# Designing a minibinder for ribosome-binding factor A

A valine on one strand of bacterial ribosome-binding factor A meets both a phenylalanine and a tyrosine from the 94-residue minibinder studied here. The site extends from this strand surface onto neighbouring helices, and the binder covers it mainly with its helices 2 and 3. All structures and binding outcomes below are computed predictions, and none has been measured.

Target sequence: MPGYRLDRLTEDIKRELSDIVRGLKDPRISGLVSIVRVDVSNDLSYAKVYVSAVGGDTAQAVEGLKSAAGFARKTLSARLHVRKTPELRFVADDSMEHSAHIAHLLQDIKKDEEHGQI

Starting binder: SPRFMRELAEIAEEFRDEPEYETLAFLVDFGERALRLLIRARRRGNEEARRKKARTLEAIAEYFLRLYAALRGTEAAKRRGEEVMREVREYVAQ

Predicted complex (target, then binder):
């Protein structure tokens, strides 16, 4: 029954994409990128991939991921050994607090450690 | 080390063989560094620094625990994250 396997496919895509994304070298993909959620359409034509970047610019990371989407899909297809691999649509995840705010807080930690004023 | 800090580290270790481990471990490292600065600020009576580092620690922990809950996708993970976050808030209020 192909239908039972959609949520398993979703978890496999999430796991494999997480590894694939870590290997991408586009400088726009800065910080530590996490794949927060993957929504695969029922007909397997596309997967919406929600990402967040801690220590980096999530919007820029999404642009870098979009430019690598074809490579990521091809690599994913090779790893999953499935008949049809969905087209990947990367979007910024808005359910996480993941902004320049976190990046600034991390920089503040580094400064405070260096200056010793605290 | 406070119980919440050990809980964050334990949660990160659940992902040791997963790609997300790098992100979770990074957040634990910065959480520990923020905690050390908070403790220093408390010892020195530096109230401005104490408040700043308390907010920093809270923000890091909140991001970590929301990510954890999203990665698991279960009510159990959400409840565990809320419990740990409550411990963080209690600690920084002292």
């Amino acid at each position: 029954m192909p239908g039972y396997r959609l949520d398993r496919l979703t978890e496999d895509i999430k796991r494999e994409l997480s590894d694939i994304v870590r290997g991408l070298k586009d400088p726009r993909i800065s910080g530590l990128v996490s794949i927060v959620r993957v929504d695969v359409s029922n007909d397997l034509s596309y997967a919406k991939v929600y990402v967040s970047a801690v220590g980096g610019d999530t919007a820029q990371a999404v642009e870098g991921l979009k430019s690598a989407a074809g490579f990521a899909r091809k690599t994913l297809s090779a790893r999953l050994h499935v008949r049809k691999t969905p087209e990947l649509r990367f979007v910024a995840d808005d359910s996480m607090e993941h902004s320049a705010h976190i990046a600034h807080l991390l920089q503040d930690i580094k400064k405070d450690e260096e200056h010793g004023q605290i | 080390s406070p119980r919440f800090m050990r809980e964050l580290a334990e949660i990160a270790e659940e992902f040791r063989d997963e790609p997300e481990y790098e992100t979770l471990a990074f957040l634990v490292d910065f959480g520990e560094r923020a905690l050390r600065l908070l403790i220093r600020a408390r010892r020195r009576g530096n109230e401005e620094a104490r408040r700043k580092k308390a907010r920093t620690l809270e923000a890091i922990a909140e991001y970590f625990l929301r990510l954890y809950a999203a990665l698991r996708g279960t009510e159990a993970a959400k409840r565990r994250g809320e419990e740990v976050m409550r411990e963080v808030r209690e600690y920084v209020a002292q």

That valine is target V54. Every change is made in the binder, and each round is built on and compared with the best design so far.

## Round 1

Q: What does E22K, a charge reversal in helix 2, do?

A: It is expected to hurt. Binder E22 forms a salt bridge with target R22 and rests against target L32. Lysine loses the bridge and only grazes L32, plausibly because the arginine now faces a like charge. The change is dropped.

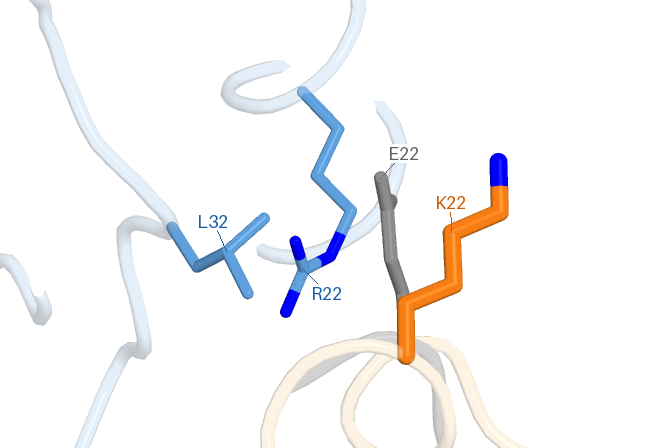
E22K is shown with the old side chain gray, the new one orange, and target R22 and L32 blue. Only one of the repeated predictions is pictured each time, with dashes for its possible hydrogen bonds; some don't hold up in repeat predictions, and the text doesn't count them.

## Round 2

Q: How does F26K in helix 2 fare?

A: The variant is far less likely to bind, by the model. Binder F26 lies against target L32, V54 and L106, and with lysine there the binder cannot be placed reliably. A charged chain probably substitutes poorly for a ring on this nonpolar patch, so F26 stays.

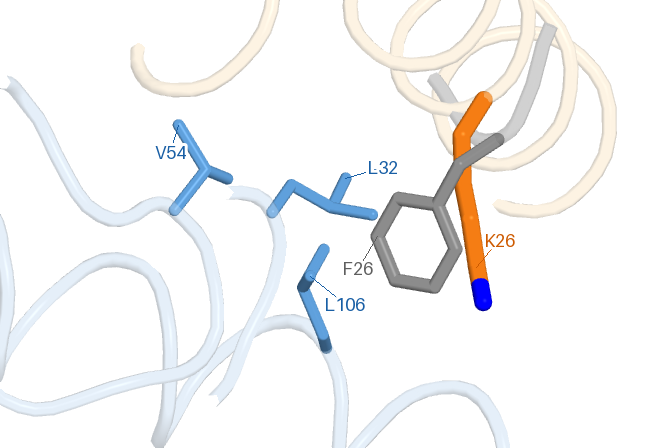
F26K appears beside target L32, V54 and L106.

## Round 3

Q: What follows from K53Y+A70G in helix 3?

A: The pair is expected to hurt and is set aside. Tyrosine trades the salt bridge to target D112 for a hydrogen bond, while binder K52 takes over the bridge and binder A49 leaves target I118. Position 70 only skims the target either way, though glycine may loosen the helix. Neither change can be blamed alone.

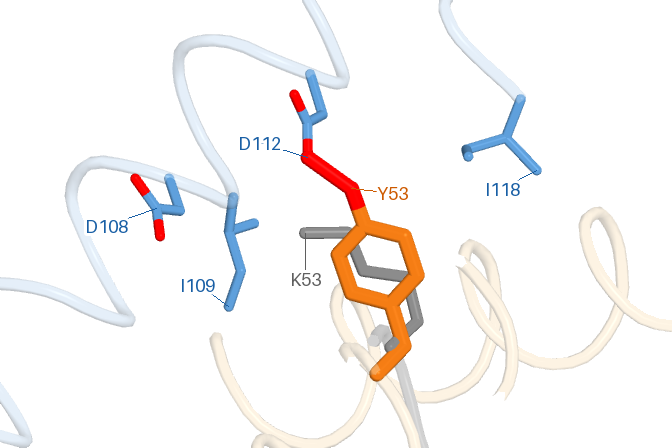
K53Y is drawn with target D108, I109, D112 and I118.

## Round 4

Q: What about P19E+L27I, in a loop and helix 2?

A: By the model, binding becomes far less likely, and both are discarded. Binder P19 touches target S18 and has a backbone hydrogen bond with target R22, while binder L27 brushes target V54. The variant has no dependable placement, which could reflect a looser loop, an awkward branched side chain, or both.

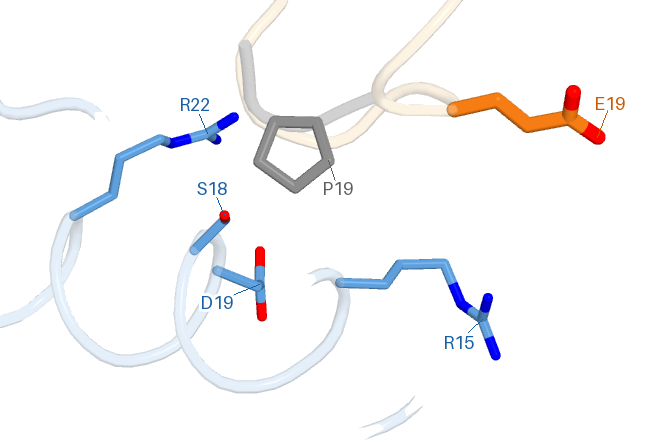
P19E is laid onto the earlier design's pose, near target R15, S18, D19 and R22.

## Round 5

Q: What happens when A34M lengthens a side chain in helix 2?

A: It is expected to hurt badly, so alanine stays. Binder A34 just reaches target I109, and with methionine no convincing complex emerges. There may be too little room here for a long side chain.

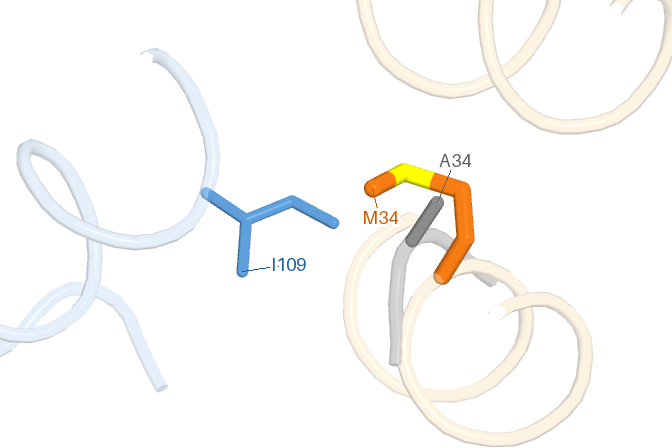
A34M is shown next to target I109.

## Round 6

Q: How does Y63H in helix 3 compare?

A: This design is less likely to bind, by the model, and is not kept. Histidine retains contact with target V54, M96 and I102 but loses tyrosine's hydrogen bond to target S52 and its contact with target H98. The smaller ring seems to lack the reach.

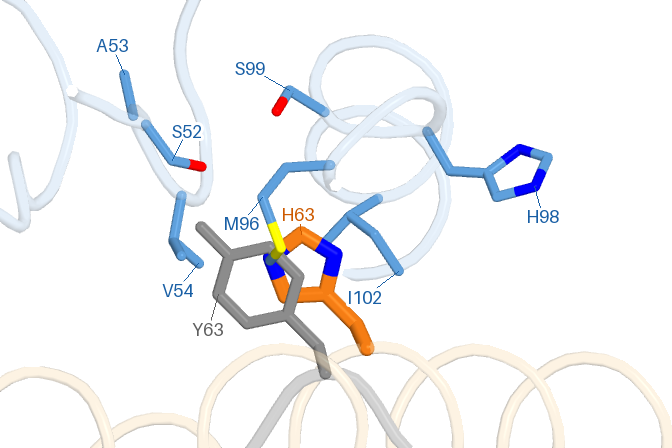
Y63H sits among target residues including S52, V54, M96, H98 and I102.

## Round 7

Q: What does N46T do in the loop between helices 2 and 3?

A: The model makes it far less likely to bind, and N46 remains. The asparagine has only a glancing contact with target Q117, yet the variant's position on the target becomes uncertain. The contacts do not explain this, though asparagine may suit the loop's shape.

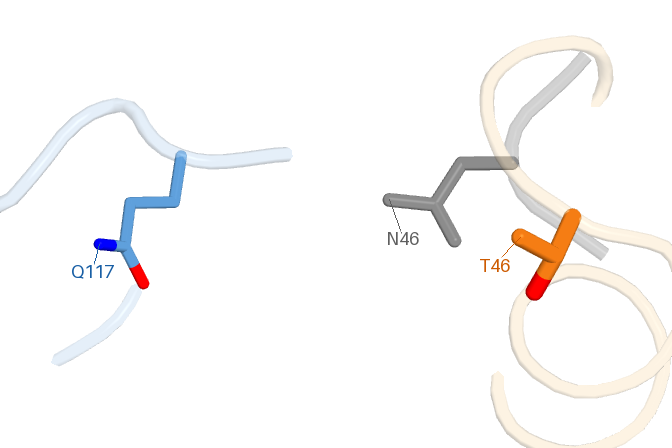
N46T is overlaid on the earlier design's pose beside target Q117.

## Round 8

Q: What comes of F26R+F30L in helix 2?

A: Together they are expected to hurt severely, and both phenylalanines stay. Binder F26 covers target L32, V54 and L106, and F30 continues along target L106, I109 and K110. The variant cannot be placed with confidence. Round 2 suggests that a charge at position 26 could be enough, leaving the effect of F30L unknown.

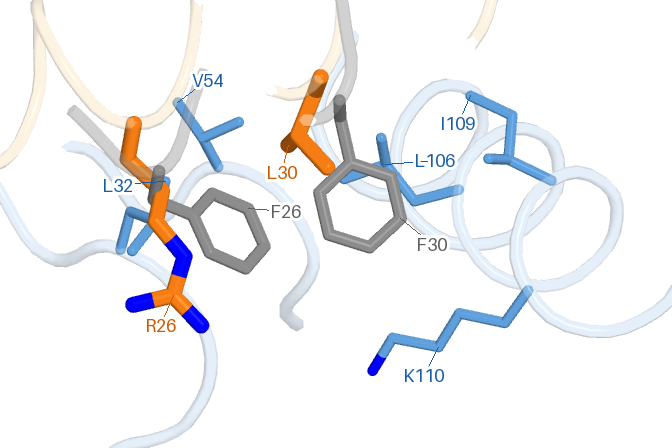
F26R+F30L is drawn with target L32, V54, L106, I109 and K110.

## Round 9

Q: How does L27E in helix 2 turn out?

A: Binding is far less likely, by the model, so the change is dropped. Although binder L27 only brushes target V54, glutamate leaves no reliable bound arrangement. The leucine may matter mostly for the binder's own packing.

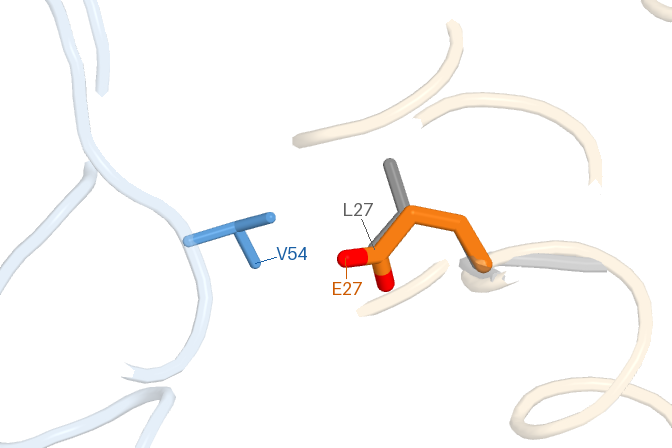
L27E is laid onto the earlier design's pose near target V54.

## Round 10

Q: What is the effect of L71D in helix 3?

A: It is expected to hurt and is left out. Binder L71 has a backbone hydrogen bond with target K14, whereas aspartate holds no lasting contact. Binder E20 also lets go of target S18, and binder I60 of target L106, suggesting a shift that spreads along the interface.

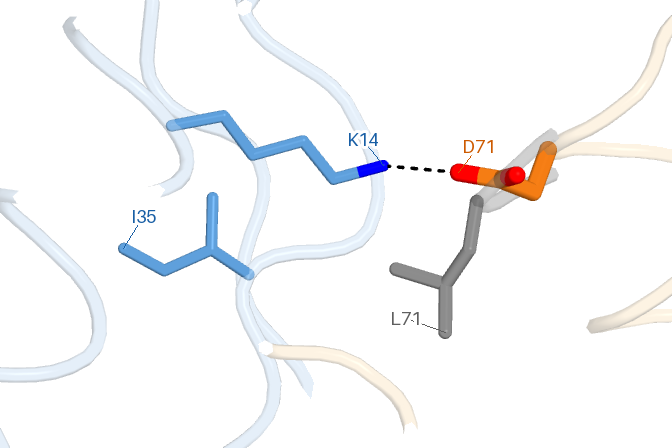
L71D appears with target K14 and I35.

## Round 11

Q: What does L27F, an aromatic swap in helix 2, bring?

A: It is expected to hurt greatly, and L27 stays. Leucine's light touch on target V54 gives way to an uncertain complex. Since phenylalanine fares as poorly as glutamate, the position probably needs a particular size and shape as well as a nonpolar side chain.

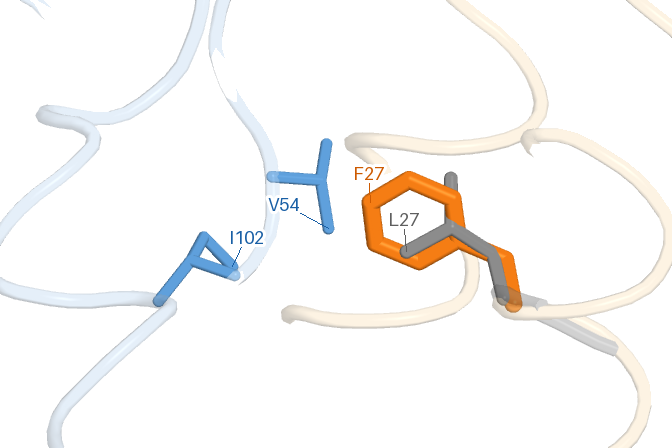
L27F is shown near target V54 and I102.

## Round 12

Q: How does E18S+T23A, in a loop and helix 2, fare?

A: The variant is about as likely to bind, by the model, so the starting design stands. Binder S18 gives up a faint contact with target R15. Binder A23 loses the hydrogen bond to target S34 but keeps target L32 and adds V54. That bond appears dispensable, or is offset by the new packing.

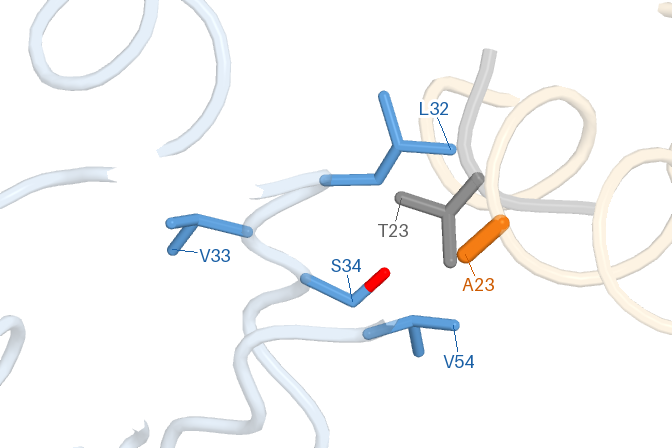
T23A is drawn with target L32, V33, S34 and V54.

## Round 13

Q: What happens with L37K in helix 2?

A: Lysine is expected to hurt and is not adopted. It touches target I109 and E113 as leucine does, but binder A49 and K53 lose packing against target I118 and D112, respectively. Leucine is probably the better neighbour for I109, and no salt bridge with E113 appears in compensation.

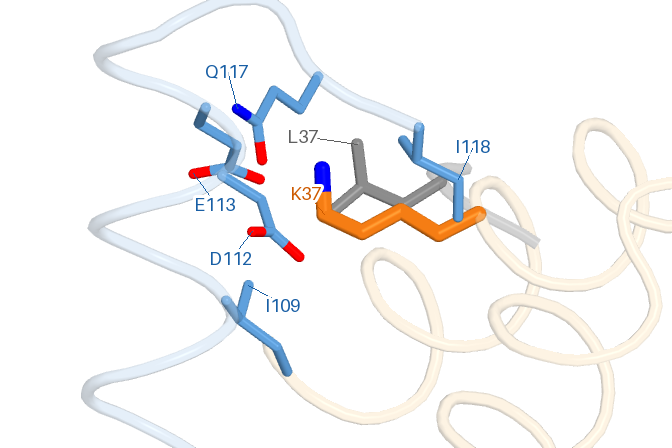
L37K is shown with target I109, D112, E113, Q117 and I118.

## Round 14

Q: What does K53Y+L71Y do in helix 3?

A: The pair is expected to help, giving a new best design so far. Binder Y71 lies against target V36 and hydrogen-bonds to target S34, replacing binder T23 as that serine's partner. Binder Y53 hydrogen-bonds to target D112, and binder E20 exchanges its bond to target S18 for a salt bridge with target K14. K53Y also appears in the losing pair of round 3, which hints at a role for Y71, but neither tyrosine is tested alone.

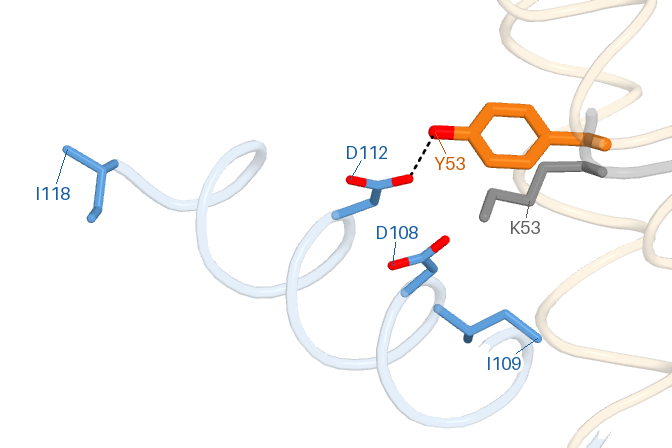
K53Y appears beside target D108, I109, D112 and I118.

## Round 15

Q: What about E10A in helix 1?

A: It is expected to make little difference and is not carried forward. Neither glutamate nor alanine keeps contact with the target, which fits a position away from the interface.

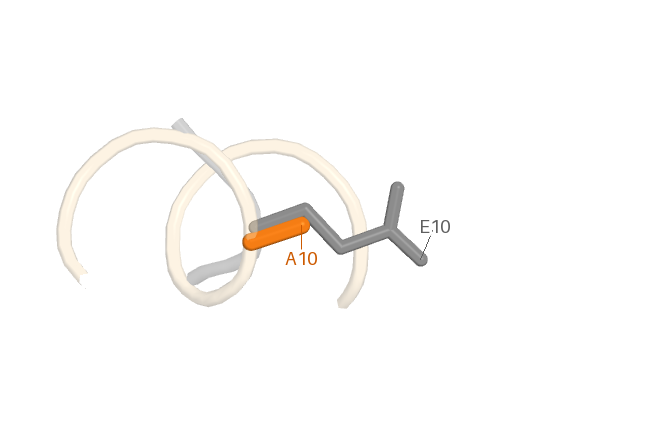
E10A is shown with no target residue close enough to draw.

## Round 16

Q: How does G81A in helix 4 compare?

A: The design is more likely to bind, by the model, and A81 is kept. Neither residue engages the target. Elsewhere, binder R66 gains salt bridges with target D93 and D94, and binder Y71 gains a backbone hydrogen bond with target K14, while binder Y63 leaves target H98. Alanine favors helices more than glycine does, so it may act by steadying the fold.

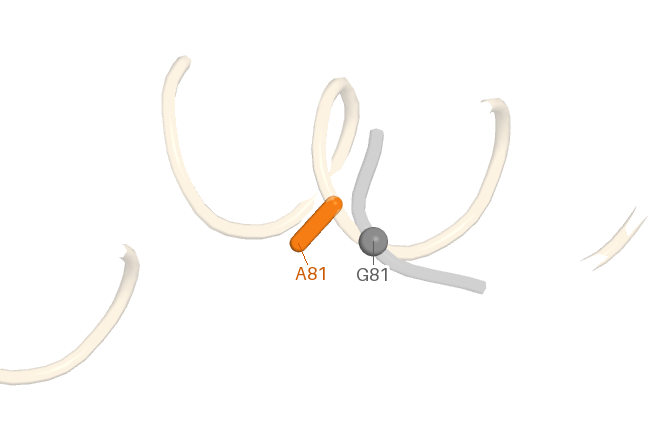
G81A is shown without any target residue in drawing range.

## Round 17

Q: What comes of G31L in helix 2?

A: Leucine is expected to help and joins the best design so far. Position 31 has no stable target contact before or after, but binder T56 and I60 now reach target L105, while binder Y63 loses its hydrogen bond to target S52. The leucine may fill space within the binder and adjust how helix 3 sits.

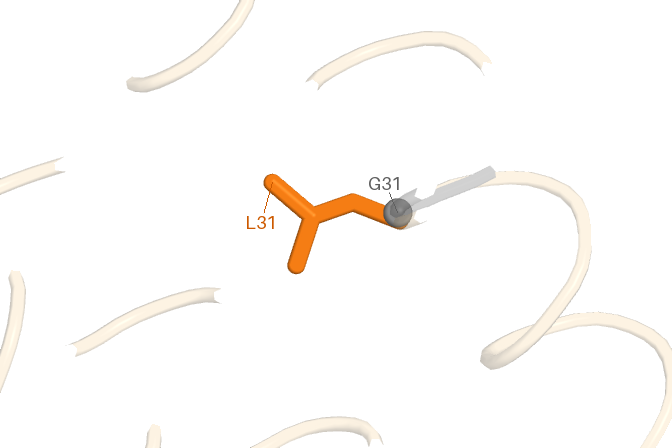
G31L appears with no target residue near enough to include.

## Round 18

Q: What follows from P19S+T23V, in a loop and helix 2?

A: By the model, this variant is less likely to bind, and it is dropped. Serine keeps only a trace of proline's contact with target S18, while valine adds target L32 and S34 to threonine's contact with V54. Some polar bonds return elsewhere, but binder I60 loses target L105 and binder Y71 loses target K14. A more flexible loop could be responsible, though the two changes are not separated.

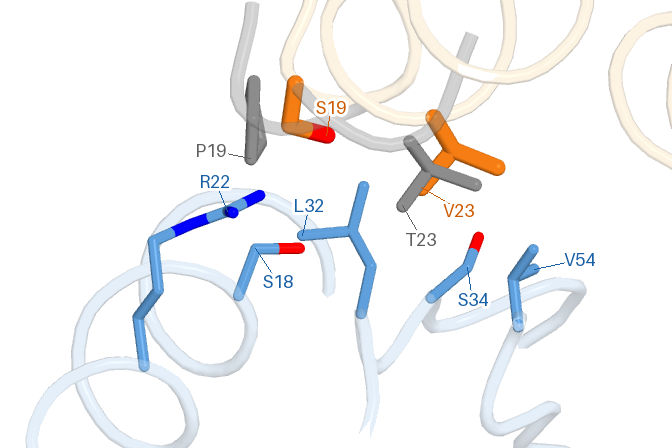
P19S+T23V is drawn with target S18, R22, L32, S34 and V54.

## Round 19

Q: What does T23F do in helix 2?

A: It is expected to hurt a great deal, so T23 stays. Phenylalanine keeps threonine's contact with target V54 and adds L32, but binder F26 loses V54. Binder R66 and L67 also lose their links to target D93 and V36, respectively. The large ring probably crowds its neighbours out of position.

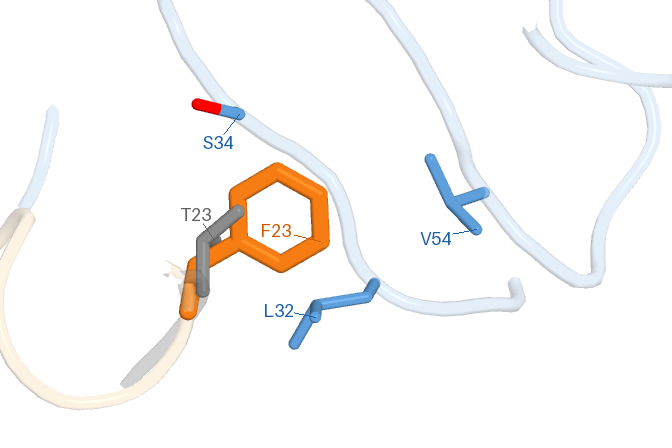
T23F is shown beside target L32, S34 and V54.

## The resulting design

The overall best design comes from round 17 and carries G31L+K53Y+L71Y+G81A. By the model, it is far more likely to bind than the starting design, and its interface is predicted with confidence.

Final binder: SPRFMRELAEIAEEFRDEPEYETLAFLVDFLERALRLLIRARRRGNEEARRKYARTLEAIAEYFLRLYAAYRGTEAAKRRAEEVMREVREYVAQ

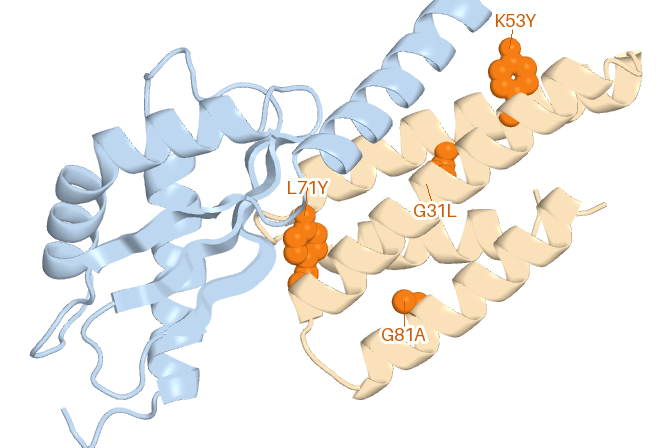
The final complex has the target in pale blue, the binder in pale orange and the side chains that differ from the start as orange spheres.

## What this target wants from a binder

The predictions favor a nonpolar centre with aromatic side chains. Binder F26 covers target L32, V54 and L106, binder F30 follows target L106, I109 and K110, and binder Y63 meets target V54 and I102. A small A34, together with L37, T56 and I60, completes the binder's cover of the target helix around L105, L106 and I109.

Around that centre, the favored design has matched polar partners. Binder E20 pairs with target K14, binder R66 with target D93 and D94, and binder K52 and Y53 with target D112. Tyrosine at binder position 71 offers both a hydrogen bond to target S34 and packing against V36, although its predicted benefit is seen only together with Y53. Away from direct contact, the predictions prefer leucine at 31 and alanine at 81 to glycine, probably for a steadier fold.

They argue against lysine at binder positions 26 and 37, a charge reversal at 22, aspartate at 71, histidine at 63, and bulky side chains at 23 or 34. They also favor leaving binder L27 and N46 alone, and more tentatively P19. A residue that hardly meets the target can still be essential to the predicted complex.